Q: The target is a DUF192 domain-containing protein from Pseudomonadota: MRLKHLGIIFLSIYSAFGFAEIDCAEDYSYDKNSKSCVKFLTSDSDRKKGLMFKKELKPNHELHFLWKNEQLRCMWMKNTSIPIDILFIDQDKELVLEKGIPYSKERICHEAIIVVEANRGELSKKFGLNYQ
The starting binder is a nanobody: QVQLQESGGGLVQAGGSLRLSCAASGSTLNFPILGWYRQAPGKLRELVAAIFSNGELYYADSVKGRFTISRDNAKNTVYLQMNSLKAEDTAVYYCNAVDILVGKVIFYWGQGTQVTVSS

Predicted structure:
Amino acid sequence: MRLKHLGIIFLSIYSAFGFAEIDCAEDYSYDKNSKSCVKFLTSDSDRKKGLMFKKELKPNHELHFLWKNEQLRCMWMKNTSIPIDILFIDQDKELVLEKGIPYSKERICHEAIIVVEANRGELSKKFGLNYQ
Amino acid sequence: QVQLQESGGGLVQAGGSLRLSCAASGSTLNFPILGWYRQAPGKLRELVAAIFSNGELYYADSVKGRFTISRDNAKNTVYLQMNSLKAEDTAVYYCNAVDILVGKVIFYWGQGTQVTVSS
Repeated sequence: MRLKHLGIIFLSIYSAFGFAEIDCAEDYSYDKNSKSCVKFLTSDSDRKKGLMFKKELKPNHELHFLWKNEQLRCMWMKNTSIPIDILFIDQDKELVLEKGIPYSKERICHEAIIVVEANRGELSKKFGLNYQ
Repeated sequence: QVQLQESGGGLVQAGGSLRLSCAASGSTLNFPILGWYRQAPGKLRELVAAIFSNGELYYADSVKGRFTISRDNAKNTVYLQMNSLKAEDTAVYYCNAVDILVGKVIFYWGQGTQVTVSS
């Protein structure tokens, strides 16, 4: 009831502005565990589009592709101008990191349930991984 | 250590309802991905529903409109409300959390709870 006075309400609003997430691009949300701005892609159409036709990806912004099961997942760089890191994640398997070379139509395939895409060098650094 | 424990499974007639619970210990529910999977005999384990850290929800097409995933952070528990159950929903249901950290990725699974839907 006495949430302390009307002034406390304004302090709460002020505190809410101070609690805003880190400056993430539209459609991305900050994830404190990965310390990155994350966008989840779960539909076939969203996954197929990925980063196609995008001119840039902000630093520490990641696409997290999710499928319903563990299977061979093939990624490529068709219509994708941004140099990226591609991380393949599957349970009980070592993480696999690949380079996404702009505009390459070569398919890069590994077993995964999650694939993460980020700017070139960011996942290599974050996970301490060499490219395969 | 993070542990996940499912409960609420059992035998139910077609058209009935069940509510599954997944209690977490050793961590809060602040995971990028929280979800329910199921595996029927002879089939691959498949994602049924998920809550992402940004609050977005995912449902497999086969359960949309019948199943609802939710969470109660105060009880450190994830729920799956299953309505209008069908024989095809018969499976072992698993709670899952995926933590995508700096430097590592960790999958947590419960032991599973059996759901059997009879005609």
How does it sit?

A: All structures and outcomes here are computed, not measured, with each effect drawn from comparing predicted interfaces. Numbering runs sequentially along each chain, and residues are the binder's unless called the target's. CDR1 and CDR2 cover target Phe40 and Leu66. CDR3 forms backbone hydrogen bonds with target Ser34 and Lys126 and rests against target Ile89, Ile113 and Ile114. Each step starts from the best design so far, the reference.

Q: Which binds more strongly, p.Asn30Asp in CDR1 or the reference?

A: The variant is predicted to be far stronger and becomes the reference. Asp30 keeps the backbone hydrogen bond to target Asn33 and adds a salt bridge with target Lys32. Framework Glu46 also pairs with target Lys68, so complementary charges probably explain the gain.

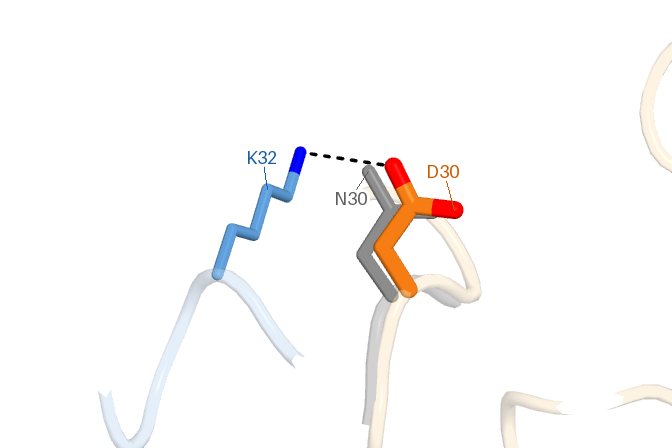
The p.Asn30Asp site beside target Lys32, with the old side chain gray, the new one orange and target residues blue. The close-ups each come from a single predicted structure, whose polar contacts are dashed; the discussion ignores those that don't recur across predictions.

Q: How does p.Tyr58Gly in CDR2 fare?

A: It fares worse in the prediction. The ring lay against target Thr42, whereas glycine only grazes target Lys68. Losing that packing may be the cost.

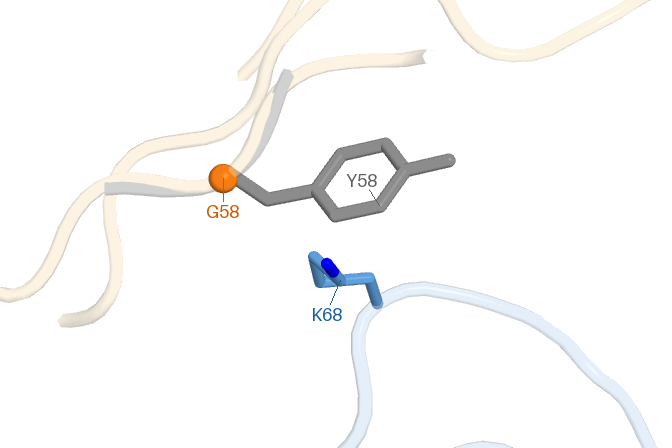
The p.Tyr58Gly site with target Lys68, the old binder overlaid on the new pose.

Q: What does p.Val105Ser in CDR3 do to affinity?

A: It sharply reduces predicted affinity. Valine touched target Ile89 and Phe127, and the variant has no reliable placement. A small polar group probably suits that greasy patch poorly.

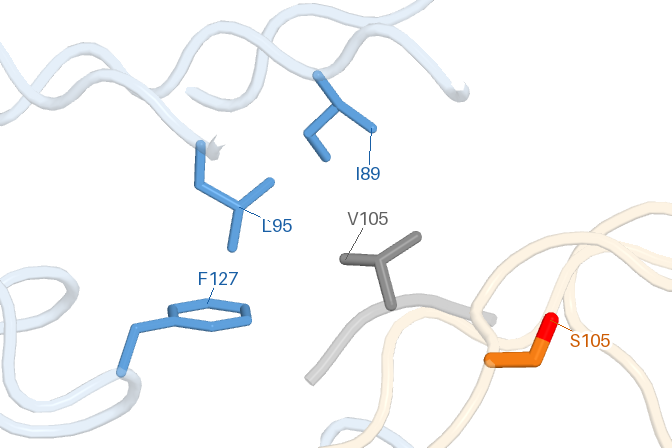
The p.Val105Ser variant overlaid on the earlier pose, with target Ile89, Leu95 and Phe127.

Q: Is p.Ser53Asp in CDR2 worth making?

A: Probably not; binding is predicted to fall steeply. Serine skimmed target Asp31 and Phe40. Aspartate puts a negative charge near that target aspartate, suggesting repulsion, and CDR1 loses some packing.

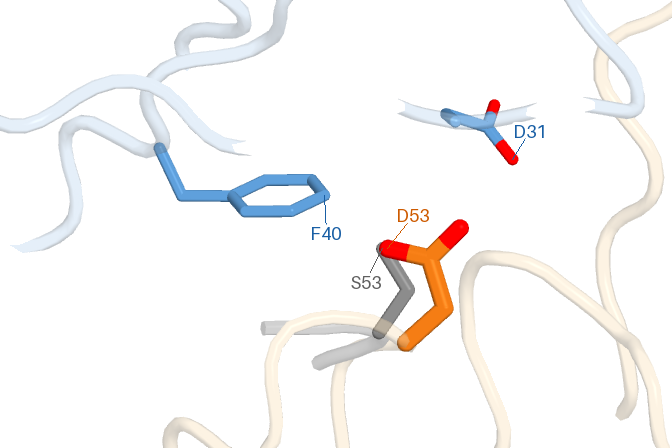
The p.Ser53Asp site with target Asp31 and Phe40.

Q: Do p.Asp30Leu, p.Ser53His and p.Val105Leu, one in each CDR, together reduce affinity?

A: Yes, predicted affinity drops greatly. Leu30 cannot keep the salt bridge to target Lys32, but no trustworthy pose emerges, and the blame cannot be divided.

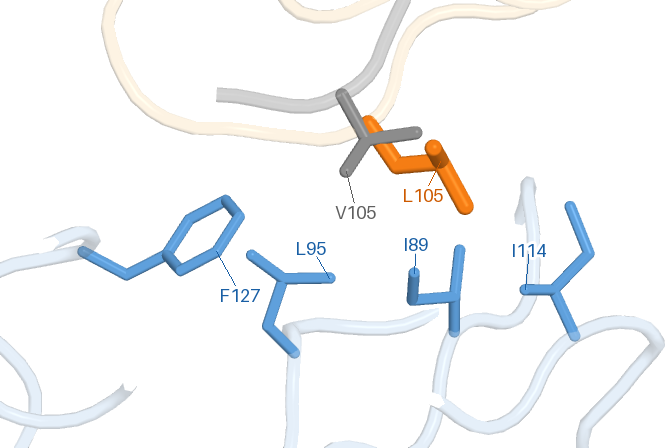
The p.Val105Leu site overlaid on the earlier pose, with target Ile89, Leu95, Ile114 and Phe127.

Q: Is binding worse or better with p.Asp30Thr in CDR1 plus p.Phe52Tyr and p.Tyr58Asn in CDR2?

A: Far worse, as modelled. Thr30 keeps the backbone bond but loses the salt bridge, and Asn58 leaves target Thr42. Tyr52 retains phenylalanine's partners. The lost contacts are plausible causes, though none is isolated here.

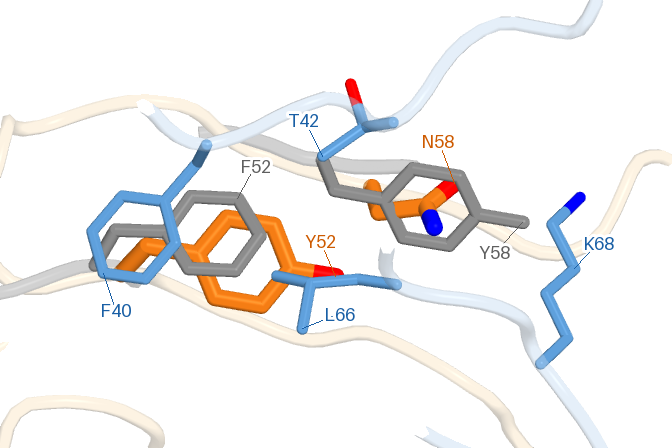
The p.Phe52Tyr and p.Tyr58Asn sites with target Phe40, Thr42, Leu66 and Lys68.

Q: How does p.Val98Tyr in CDR3 rank against the reference?

A: The reference is predicted to bind far more strongly. Tyrosine presses against target Ile114, which valine hardly reached, but Pro32 loses target Asp31 and Asn54 loses target Phe40. The bulk may shift the other loops.

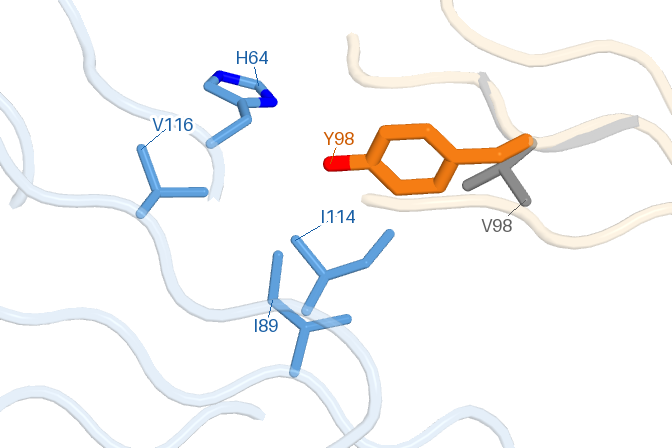
The p.Val98Tyr site with target His64, Ile89, Ile114 and Val116.

Q: How does p.Phe52Trp fare?

A: Much worse, by prediction. Both rings contact target Phe40, Thr42 and Leu66, but Ile33 loses target Phe40 and the Glu46 salt bridge disappears. The larger ring may disturb the binder's seating.

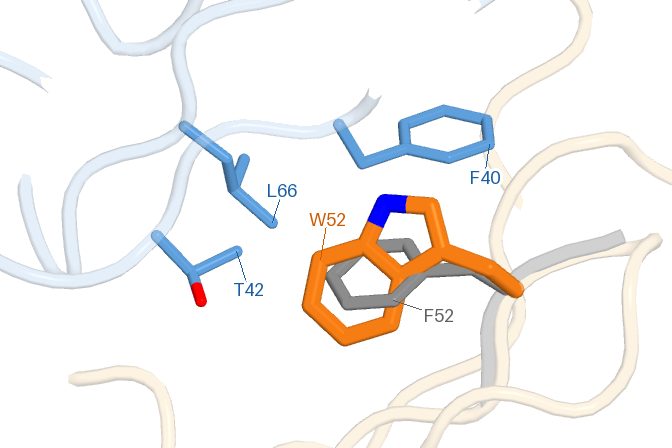
The p.Phe52Trp site with target Phe40, Thr42 and Leu66.

Q: What does p.Ile100Tyr in CDR3 do to affinity?

A: It lowers computed affinity. Tyrosine still meets target His64 and Ile114, adding a hydrogen bond to the histidine. However, the backbone bond to target Ser34 goes, as does Val102's contact with target Lys126, apparently a poor trade.

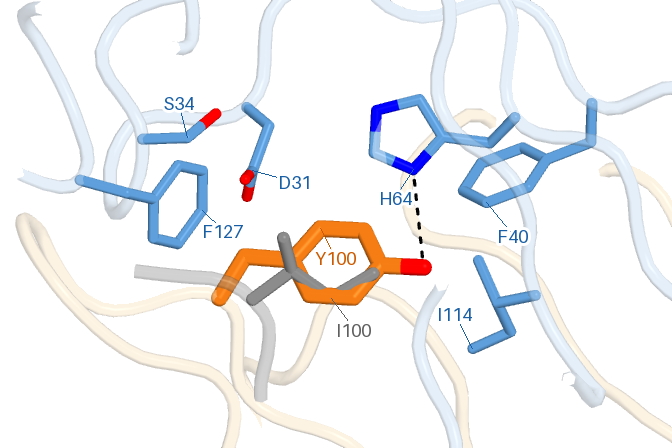
The p.Ile100Tyr site with target Ser34, His64 and Ile114.

Q: Is p.Tyr58Lys worth combining with p.Val102Phe and p.Phe107Val in CDR3?

A: Probably not; weaker binding is predicted. The pose changes: position 58 moves from target Thr42 to target Gly128 and Asn130, and 102 leaves target Lys35 and Lys126. Position 107 swaps target Ile89, Gln91 and Ile113 for target Asn33, Ser34 and Lys35. No single mutation can be blamed.

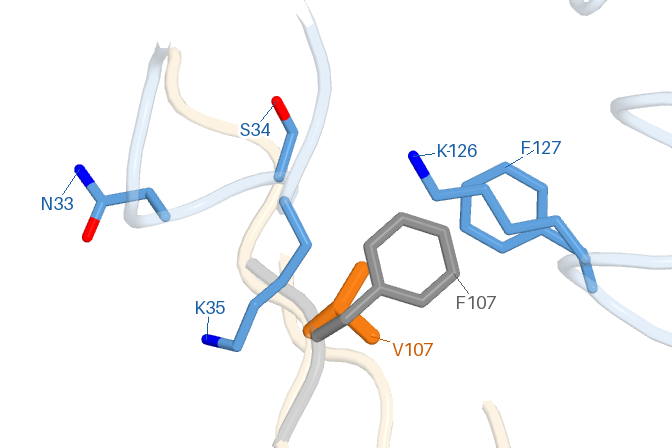
The p.Phe107Val site with target Asn33, Ser34 and Lys35, the old binder overlaid on the new pose.

Q: Does p.Ser53Arg reduce affinity?

A: Yes, a large decrease is predicted. Arginine turns serine's light touch on target Asp31 into a salt bridge, but Glu46 loses its own with target Lys68. Since both charges fare badly here, the position may need a small, neutral residue.

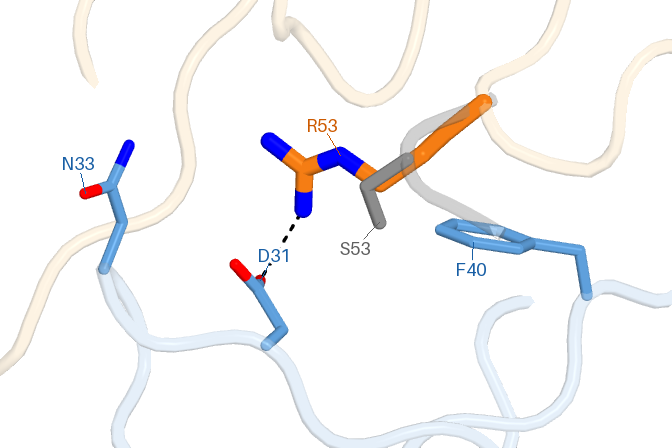
The p.Ser53Arg site with target Asp31, Asn33 and Phe40.

Q: Is binding worse or better with p.Asn54Ser in CDR2 plus p.Ile100Asn and p.Val105Tyr?

A: Worse, the prediction says. Ser54 gives up target Phe40, and Asn100 loses isoleucine's packing and backbone bond. Tyr105 keeps valine's partners and hydrogen-bonds to target His64, which seemingly cannot rescue the combination.

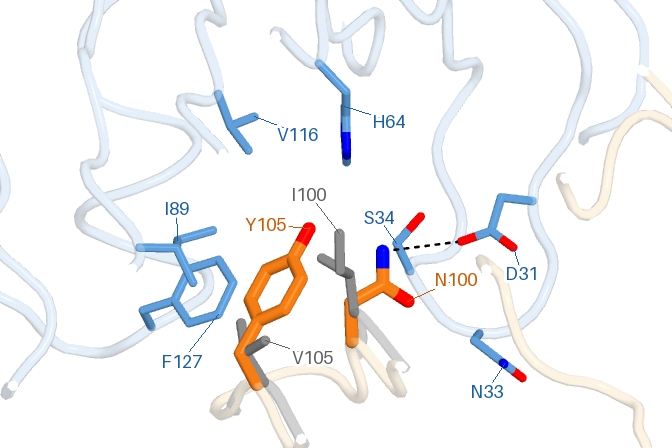
The p.Ile100Asn and p.Val105Tyr sites with target Ser34, His64, Ile89 and Phe127.

Q: Which is stronger, p.Val102Pro or the reference?

A: The variant is predicted to bind more strongly and is carried forward. Proline keeps valine's contacts with target Lys35 and Lys126 and adds target Ser34, while Pro32 gains target Asn33. The new ring may steady CDR3 between the backbone bonds made by Ile100 and Gly103.

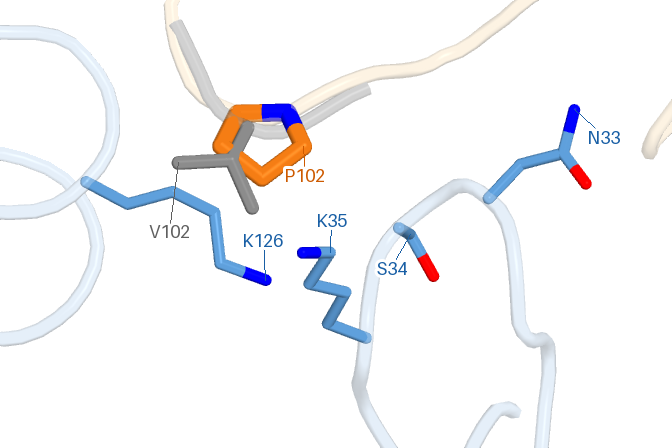
The p.Val102Pro site with target Ser34, Lys35 and Lys126.

Q: How does p.Phe31Tyr in CDR1 fare alongside p.Gly103Pro and p.Phe107Leu in CDR3?

A: Far worse, as computed. Proline lacks a backbone amide hydrogen, and although it touches target Phe127, glycine's bond to target Lys126 is lost. Leu107 scarcely reaches target Ile89, Gln91 and Ile113, which phenylalanine covered. Position 31 stays peripheral, so the CDR3 mutations are the likelier causes.

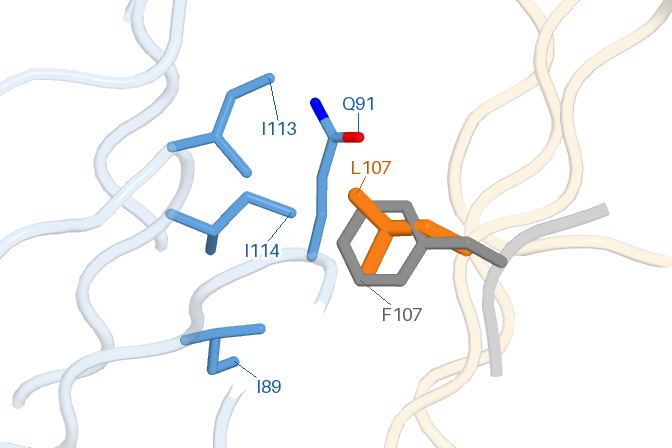
The p.Phe107Leu site with target Ile89, Gln91 and Ile113.

Q: What does p.Val105Trp do to affinity?

A: It greatly reduces expected affinity. Tryptophan reaches beyond valine's partners to target His64, Leu95, Ile114 and Val116. Yet Ile100 loses target His64 and its backbone bond, and Asp99 loses its hydrogen bond to target Asn33. The ring seems to displace its own loop.

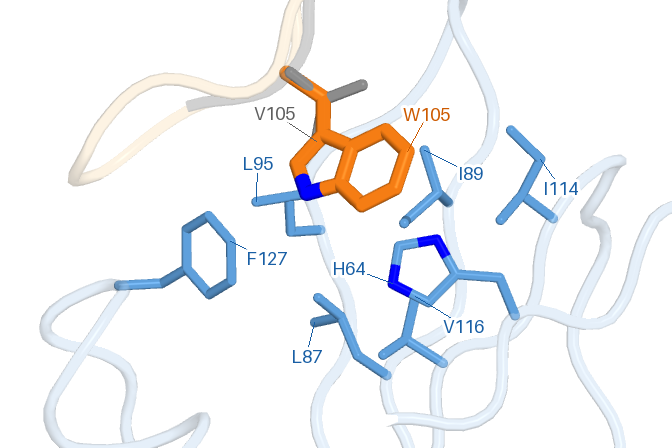
The p.Val105Trp site with target His64, Ile89, Leu95, Ile114 and Phe127.

Q: Is p.Pro32Thr in CDR1 worth making with p.Phe52Leu and p.Gly55Asp in CDR2?

A: Probably, yes. A gain in binding is predicted, and all three join the reference. Position 32 shifts from target Asp31 and Asn33 to target Phe40, the only partner Leu52 retains. Position 55 has no stable contact before or after. Asp99 loses its hydrogen bond, but Ile33 gains target Leu66 and Ile114, and Ile100 also gains the latter. Closer hydrophobic packing may explain the result, though the credit belongs to the set.

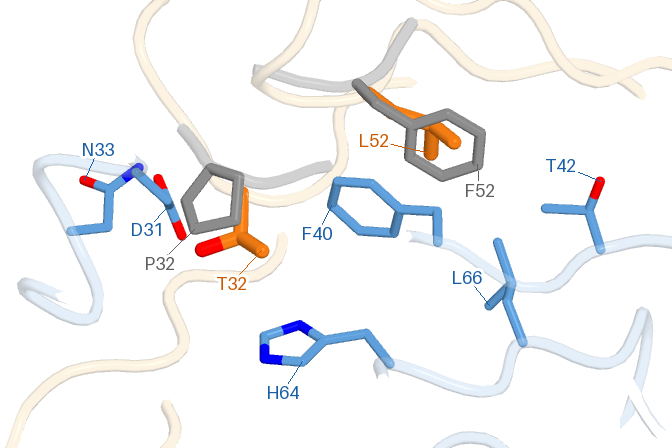
The p.Pro32Thr and p.Phe52Leu sites with target Asp31, Asn33, Phe40, Thr42 and Leu66.

Q: Does p.Asp99Trp in CDR3 reduce affinity?

A: No, predicted affinity is about steady, and the reference stays. Tryptophan hydrogen-bonds to target Asn33, which aspartate now only brushes, with no evident benefit.

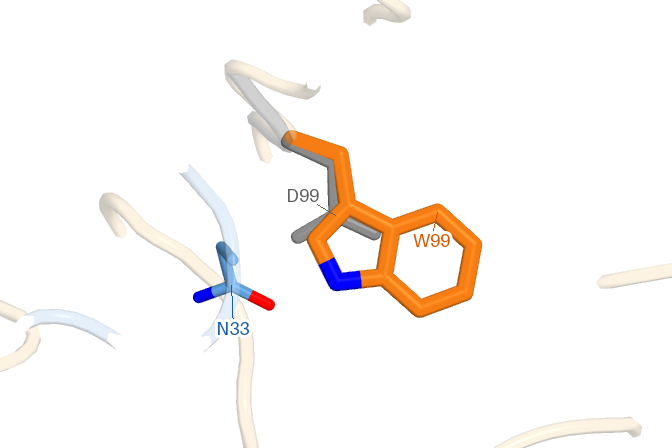
The p.Asp99Trp site with target Asn33.

Q: Which design is best overall?

A: The one carrying p.Asn30Asp, p.Pro32Thr, p.Phe52Leu, p.Gly55Asp and p.Val102Pro. It has a confidently modelled interface and is predicted to bind far better than the start: QVQLQESGGGLVQAGGSLRLSCAASGSTLDFTILGWYRQAPGKLRELVAAILSNDELYYADSVKGRFTISRDNAKNTVYLQMNSLKAEDTAVYYCNAVDILPGKVIFYWGQGTQVTVSS

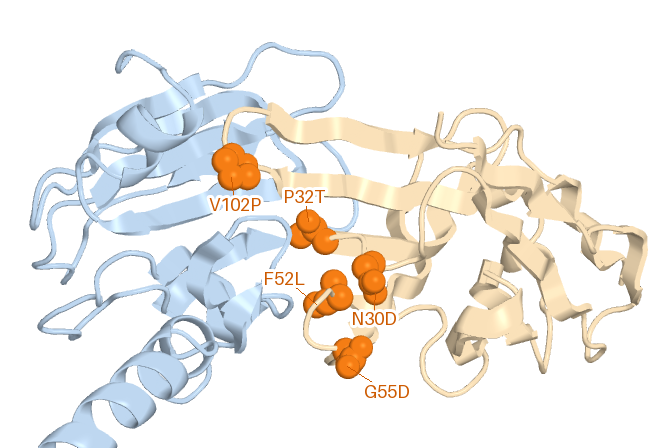
The final complex, target pale blue and binder pale orange, with side chains that differ from the start as orange spheres.

Q: What does this target want from a binder?

A: The predictions favor acidic residues facing target Lys32 and Lys68, supplied by Asp30 and Glu46, around a snug hydrophobic center of Ile33, Ile100, Val105 and Phe107. They favor proline at 102, with the backbone bonds of Ile100 and Gly103 intact, and Tyr58 against target Thr42. Thr32 and Leu52 sit on target Phe40 and are supported only as a set with Asp55.

They argue against charge at 53, serine at 105, and larger aromatic rings at 52, 98, 100 or 105. An added contact seems to be worth little when it costs the packing, salt bridges or backbone bonds already in place.